Biochemist: The target is a DUF3010 family protein from Roseomonas genomospecies 6.

Target sequence: MHVCGIDIRGKDIILVLGEASSDGLKVKALPRPKITIADADNAEQLRAAKTTLEGILREHAIERIVIKERQKSGMYKPGAASYKLETIVQLNDVCRSVEFLHTKTATKILRDADVEPPTADKQYCEEALLIATALALRETA

Starting binder: SRELVRATRRKVREHQAEIARVAGDGRSTLQDIDDALDNLDSFLHKFLEEHGDAPPDFRAEMARTLAQTQAAIDRVEALMAQ

Computed backbone of the complex, before any changes:
Amino acid sequence: MHVCGIDIRGKDIILVLGEASSDGLKVKALPRPKITIADADNAEQLRAAKTTLEGILREHAIERIVIKERQKSGMYKPGAASYKLETIVQLNDVCRSVEFLHTKTATKILRDADVEPPTADKQYCEEALLIATALALRETA
Amino acid sequence: SRELVRATRRKVREHQAEIARVAGDGRSTLQDIDDALDNLDSFLHKFLEEHGDAPPDFRAEMARTLAQTQAAIDRVEALMAQ
Repeated sequence: MHVCGIDIRGKDIILVLGEASSDGLKVKALPRPKITIADADNAEQLRAAKTTLEGILREHAIERIVIKERQKSGMYKPGAASYKLETIVQLNDVCRSVEFLHTKTATKILRDADVEPPTADKQYCEEALLIATALALRETA
Repeated sequence: SRELVRATRRKVREHQAEIARVAGDGRSTLQDIDDALDNLDSFLHKFLEEHGDAPPDFRAEMARTLAQTQAAIDRVEALMAQ
């Protein structure tokens, strides 16, 4: 089972890809594990981001997507651009299995499976890696 | 709260030092610099998301640092696109 973990920050979609196993996630390295838009009010840039995402999902035969669930309240709630990117992920035409996972739930899944939180080659991918690993463990248990 | 501020400042300084080290190394690529900046960006986003109860002046300091980091990312990524 091939999975994609997604962490959305500001104007970025951060991606971790891998193959699920009972031991966690066998990560597939991407040279540049993020998709960025410069102007979220530009429809052509949104279309290009969706096309780039779908190309990655198709190339790697991704069957399951998990998005890091974000806090929706407080002073530093997600901005409009990041919700547009979240929508692009949810509505992609390649992988219909899209769900959200909160970091606390992901951490509990790893703990219950006696798996140490994994480290990513690029530190900024670690939240996406965490939720992808949690999905992998949950689905292979 | 005072311990949170000290620990957070220390982490920010560590990321800033790593960015400076990478940027000053003549063997670094633009992607290496972008990655180092993205690490600080990720840390600051996570702090601001998780610590809404931190002192307002300190939250504003972290938000300004985030804005500066994002501006640097924009400049590096514009260079990478050439």

Structural biologist: All the structures and outcomes here are computed by comparing predicted interfaces, and none is measured.

Biochemist: The first step is E49D. What does the binder's E49 touch?

Structural biologist: It sits on helix 2 and forms a salt bridge with the target's K68. The mutation is a predicted loss. The shorter aspartate misses K68 and only grazes the target's Q71. Binder residues Q31, D34 and D35 also lose contacts, so a wider shift may contribute. The starting design remains the baseline.

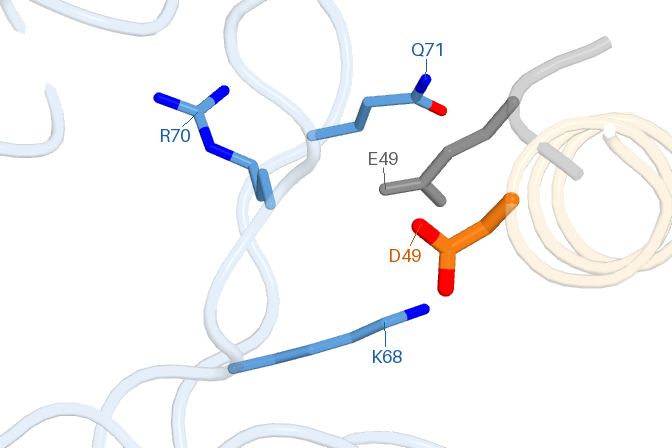
E49D near the target's K68, R70 and Q71, with the old side chain in gray, the new one in orange and target residues in blue. The close-ups each come from a single predicted structure, whose polar contacts are dashed; the description keeps to bonds found in a majority of the models.

Biochemist: What about D38M, on the same helix?

Structural biologist: D38 pairs with the target's K34 and rests against its Y124, but also lies near its negatively charged D12. This step scores above the baseline and is carried forward. Methionine packs against K34 and Y124. Relief from repulsion by D12 probably outweighs the lost salt bridge.

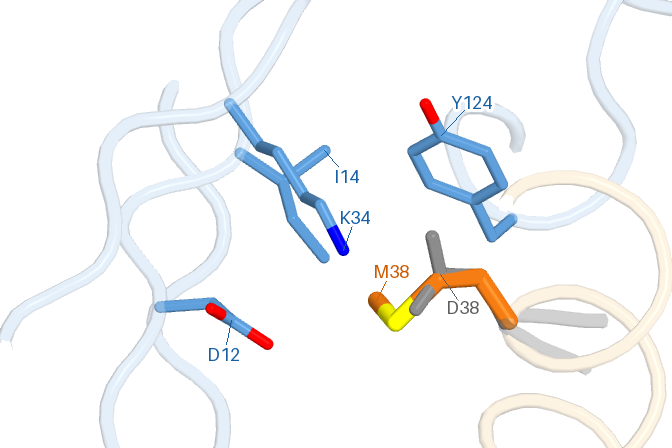
D38M with the target's D12, I14, K34 and Y124.

Biochemist: How does D35L+R59F fare?

Structural biologist: D35 nestles against the target's K122 and Y124, with a salt bridge to the first and a hydrogen bond to the second. R59, on helix 3, leans on the target's M75. The pair brings a large predicted loss and is dropped. No reliable binding pose emerges. Leucine cannot make aspartate's polar bonds, a plausible cause, but the two mutations cannot be separated here.

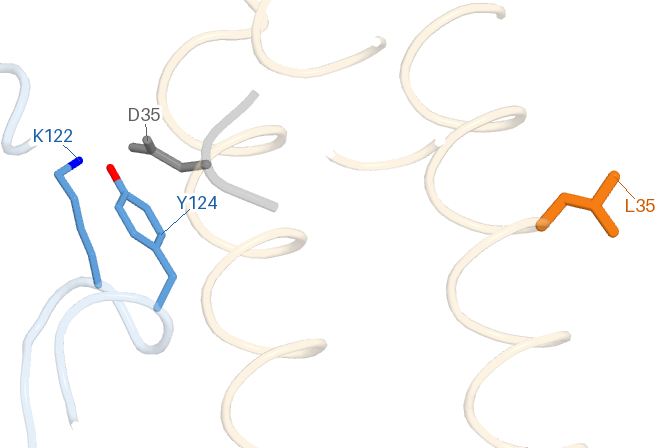
D35L, laid onto the earlier design's pose, with the target's K122 and Y124.

Biochemist: And L48F+E49L?

Structural biologist: L48 lies against the target's Y76, and E49 pairs with its K68. The combination scores level with the baseline, which stays. Phenylalanine touches the target's M75 as well as Y76, while leucine finds no lasting partner. Extra packing may offset the missing salt bridge, or neither may matter much.

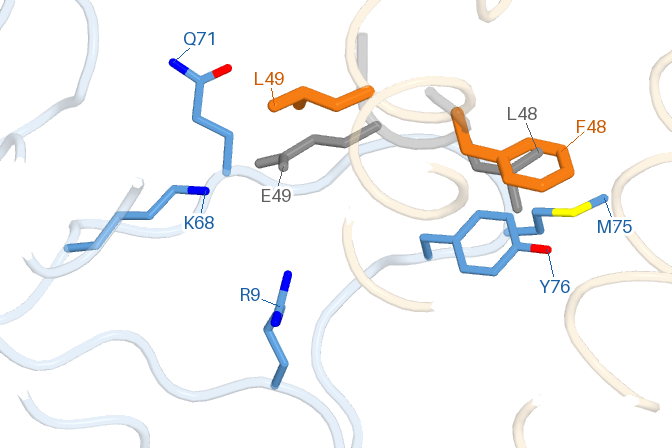
L48F+E49L with the target's R9, K68, Q71, M75 and Y76.

Biochemist: What happens with Q31Y+M38F?

Structural biologist: The binder's Q31, on helix 2, hydrogen-bonds to the backbone of the target's P31, and M38 covers the target's K34 and Y124. Together the mutations are expected to hurt, so neither is kept. Tyrosine lies against the target's R32, and phenylalanine extends the packing to its D12 and I14. The target's K34 also switches partners from the binder's E77 to D35. The rings may disturb this charged patch, though either could be responsible.

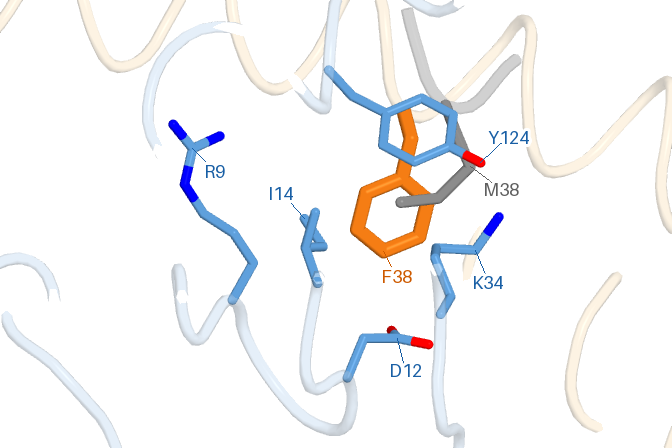
M38F with the target's R9, D12, I14, K34 and Y124.

Biochemist: What does M38N do?

Structural biologist: It replaces methionine's packing against the target's K34 and Y124 with a polar group. The prediction is essentially unchanged, and M38 stays. Asparagine hydrogen-bonds to K34 and still touches Y124. Since it resembles the original aspartate without the charge, this suggests that the earlier gain owes more to neutrality than to hydrophobicity.

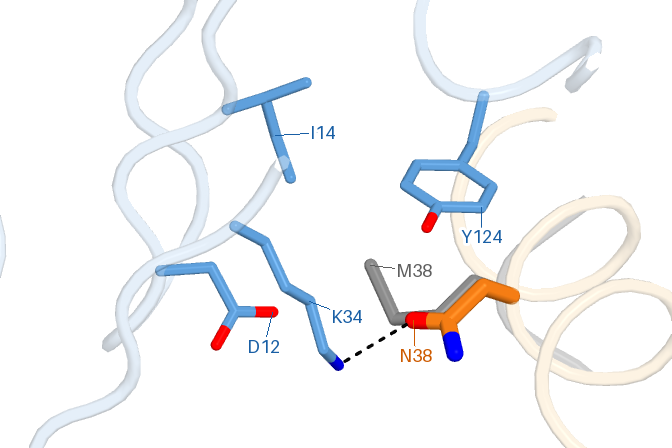
M38N with the target's D12, I14, K34 and Y124.

Biochemist: Next is D34E in the binder.

Structural biologist: In the baseline, this helix 2 aspartate makes a salt bridge with the target's K34. Lengthening it gives a predicted gain, and E34 joins the baseline. Glutamate bridges to both R32 and K34 of the target and packs along the lysine, so the extra reach is the likely benefit. The binder's H45 also picks up a hydrogen bond to the target's Y76.

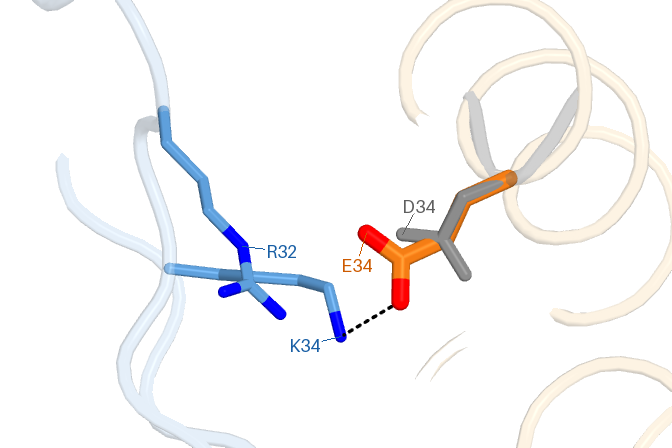
D34E with the target's R32 and K34.

Biochemist: How about S42Y?

Structural biologist: S42, on helix 2, hydrogen-bonds to the target's R9 and touches its Y124. The mutation scores about the same as the baseline and is not adopted. Tyrosine spreads across the target's R9, Q123, Y124, E126 and E127. However, the binder's H45 loses its hydrogen bond, E49 loses its salt bridge, and Q31 trades one hydrogen bond for another, which may cancel the added packing.

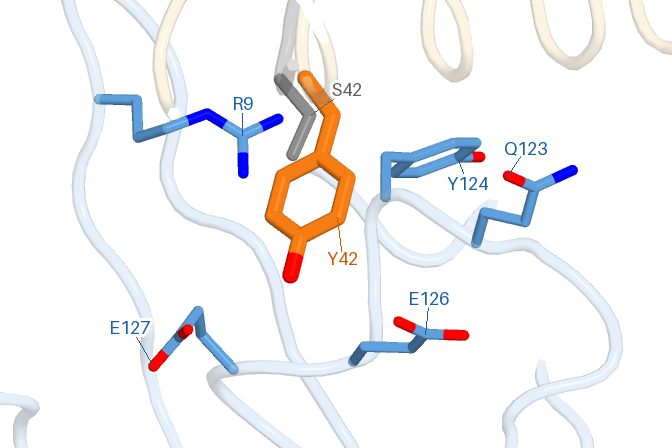
S42Y with the target's R9, Q123, Y124, E126 and E127.

Biochemist: Where does R27S+E77D act?

Structural biologist: R27 is in a binder loop with no persistent target contact. E77, on helix 3, bridges to the target's R32 and K34 and touches its T36. The pair is expected to help, and both mutations are carried forward. S27 makes no steady contact either, while D77 keeps both salt bridges but sits near the target's D12. Elsewhere, the binder's Q31 and A63 gain packing as H45 and R59 lose contacts. These changes offer no clear explanation, and neither mutation can take the credit alone.

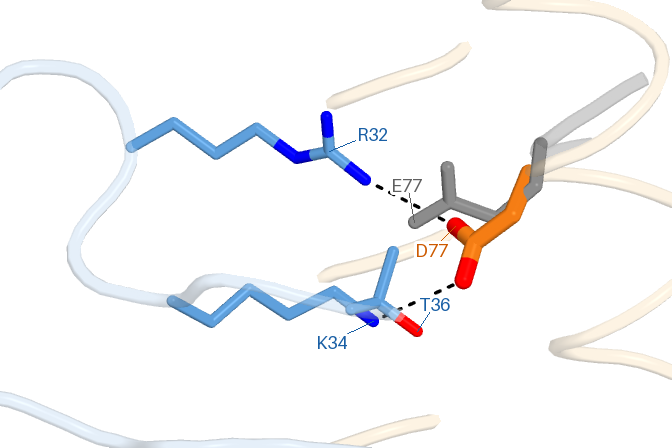
E77D with the target's R32, K34 and T36.

Biochemist: What if the step is M38S?

Structural biologist: Methionine still rests on the target's K34 and Y124. Serine scores below the baseline, so M38 stays. Like asparagine, it hydrogen-bonds to K34 and touches Y124, but it may be too small to fill the space. The binder's D41 also ends up near the target's D12, an unfavorable pairing of like charges.

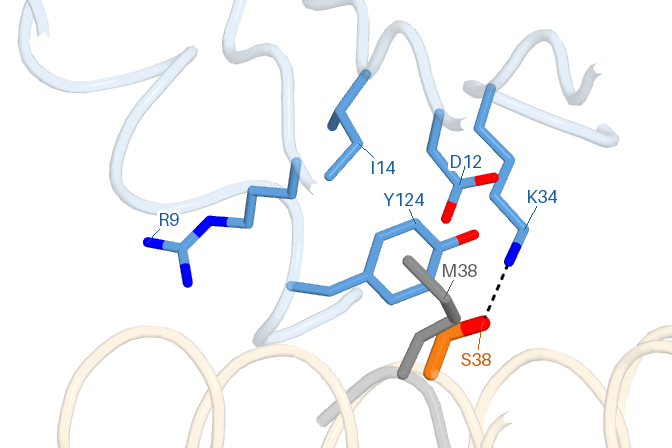
M38S with the target's R9, D12, I14, K34 and Y124.

Biochemist: And P55D?

Structural biologist: P55 lies in a binder loop and has no stable contact with the target. There is no appreciable predicted gain or loss, and the baseline stands. Aspartate finds no partner either, as might be expected away from the interface.

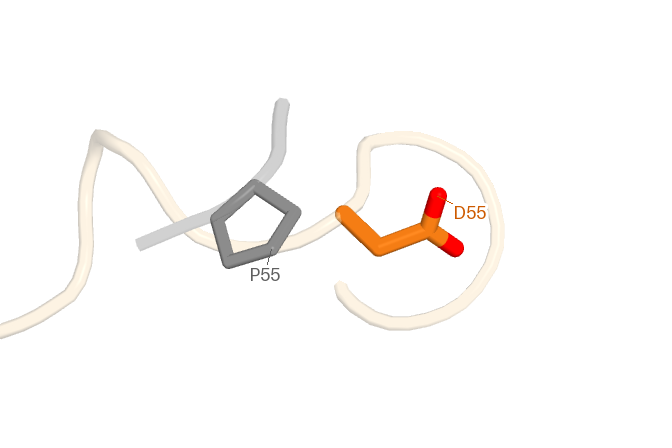
P55D, with no target residue close enough to be drawn.

Biochemist: S42Y comes up again, now alongside S27 and D77. What is the result?

Structural biologist: In this baseline, S42 touches the target's Y124 but has no hydrogen bond to its R9. Here the mutation is a predicted gain, and it is kept. Tyrosine covers the same patch as before. The binder's L48 gains a backbone hydrogen bond to the target's Y76, and E49 leaves the target's K68 to pack against Y76 too. With no serine hydrogen bond to sacrifice, the ring's packing may now be a net benefit. A mutation's value can depend on its background.

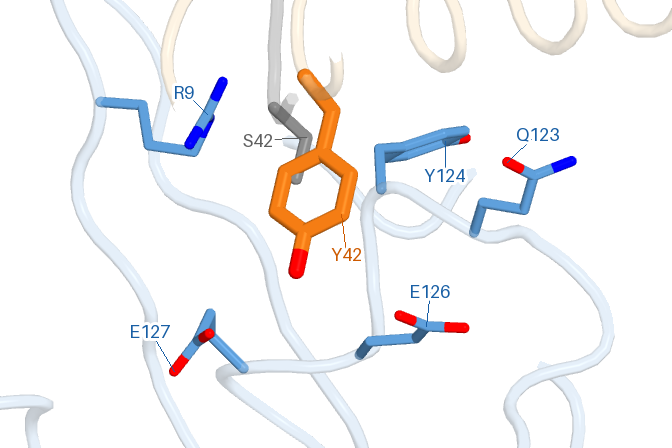
S42Y with the target's R9, Q123, Y124, E126 and E127.

Biochemist: What does I73D bring?

Structural biologist: I73, on helix 3, only brushes the target's K34. The variant scores on a par with the baseline and is set aside. Aspartate forms a salt bridge with K34 but also approaches the target's D12, so attraction and repulsion may roughly balance.

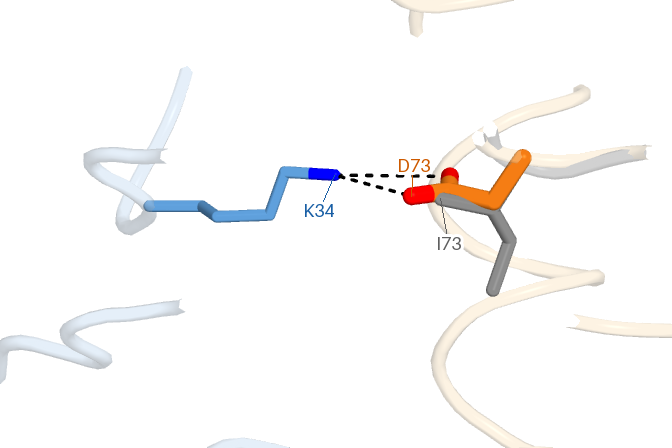
I73D with the target's K34.

Biochemist: How does E49Q turn out?

Structural biologist: E49 now lies against the target's Y76. Removing its charge is expected neither to help nor to hurt, and E49 stays. Glutamine makes only glancing contact with Y76, and the binder's K46 loses its salt bridge to the target's E127. Neither interaction appears decisive here.

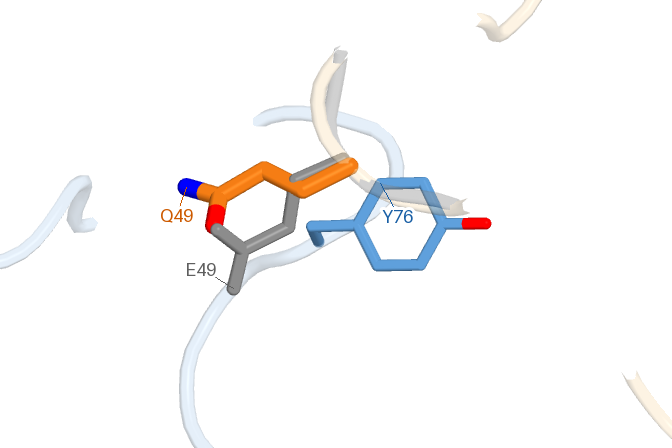
E49Q with the target's Y76.

Biochemist: What about M38Q+D41P?

Structural biologist: M38 packs against the target's K34 and Y124, and D41, a turn along helix 2, pairs with its R9. The variant scores far below the baseline and is discarded. The model cannot place it on the target with confidence. Proline would remove the salt bridge and could kink the main contact helix, making it the likelier cause, though this step does not isolate it.

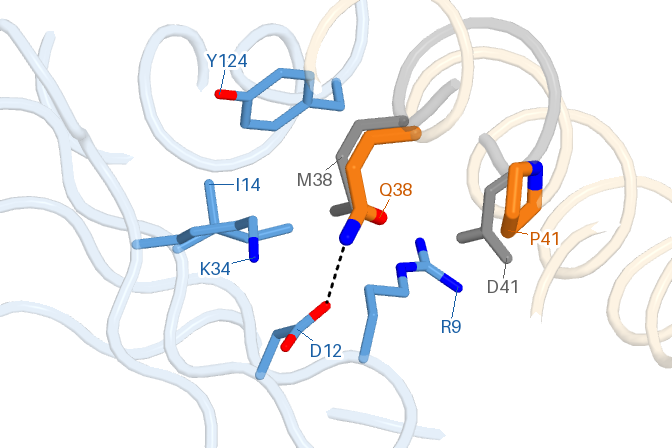
M38Q+D41P with the target's R9, D12, I14, K34 and Y124.

Biochemist: And Q31E in the binder?

Structural biologist: Q31 currently rests against the target's P31 and R32. The mutation is expected to hurt badly, so glutamine stays. Glutamate forms a salt bridge with R32, but the binder's D77 loses its bridges to both R32 and K34 of the target. The new acid may compete for R32 and unsettle a network that is already well supplied with negative charge.

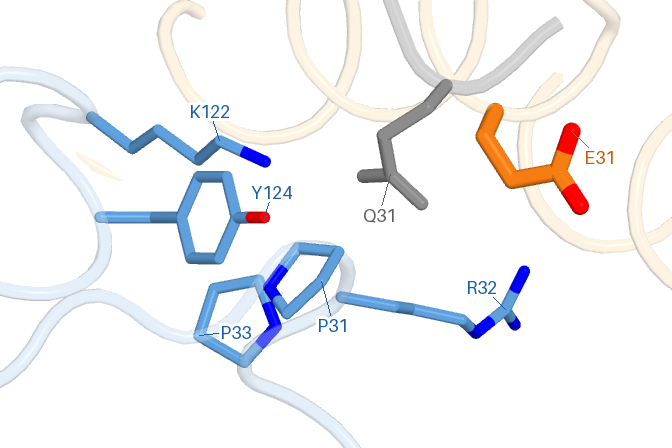
Q31E with the target's P31, R32, P33, K122 and Y124.

Biochemist: What does D35Y do?

Structural biologist: D35 still has its salt bridge to the target's K122 and its hydrogen bond to the target's Y124. Replacing it causes a large predicted loss, and the baseline is retained. Tyrosine packs against both residues but makes neither bond. The binder's Q31 also loses its packing, and N39 loses a hydrogen bond to the backbone of the target's Q123. Together with the leucine variant, this suggests that packing cannot substitute for aspartate's polar bonds.

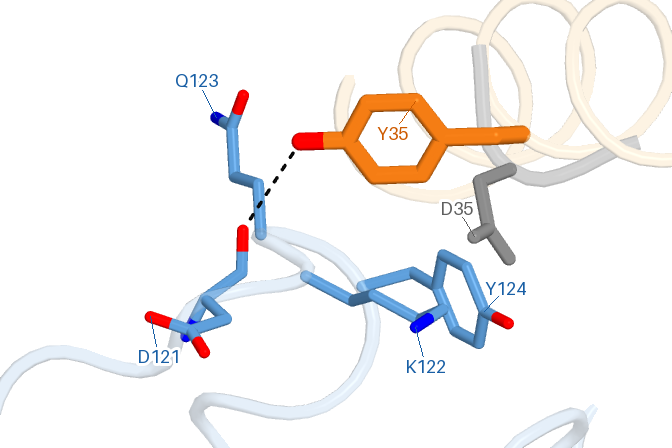
D35Y with the target's D121, K122, Q123 and Y124.

Biochemist: Which design comes out best overall?

Structural biologist: The one carrying R27S+D34E+D38M+S42Y+E77D. It scores far above the start, with a confidently predicted interface.

Final binder: SRELVRATRRKVREHQAEIARVAGDGSSTLQDIEDALMNLDYFLHKFLEEHGDAPPDFRAEMARTLAQTQAAIDRVDALMAQ

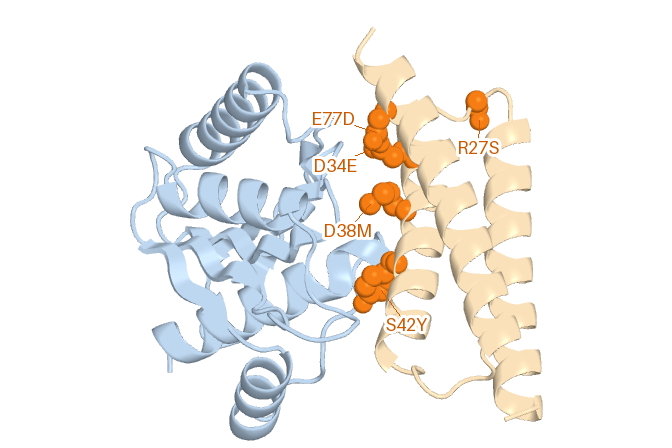
The whole final complex, with the target in pale blue, the binder in pale orange and side chains that differ from the start as orange spheres.

Biochemist: So what does this target want from a binder?

Structural biologist: The predictions favor an interface carried by helix 2, with support from helix 3. Binder acids E34 and D77 engage the target's R32 and K34, while D35 holds its K122 and Y124. Position 38 suits a neutral side chain of moderate size, methionine or asparagine, between the target's K34 and Y124. In the right background, tyrosine at 42 covers the patch formed by the target's R9, Q123, Y124, E126 and E127. The binder's Q31 packs against the target's P31 and R32, N39 bonds to the backbone of its Q123 and Y124, and D41 pairs with its R9.

The predictions disfavor an extra acid at binder position 31, replacing D35 with a bulky uncharged residue, aspartate or serine at 38, aspartate at 49, and probably proline within helix 2. They favor a new salt bridge or a larger ring only when it comes without disrupting the interactions around it.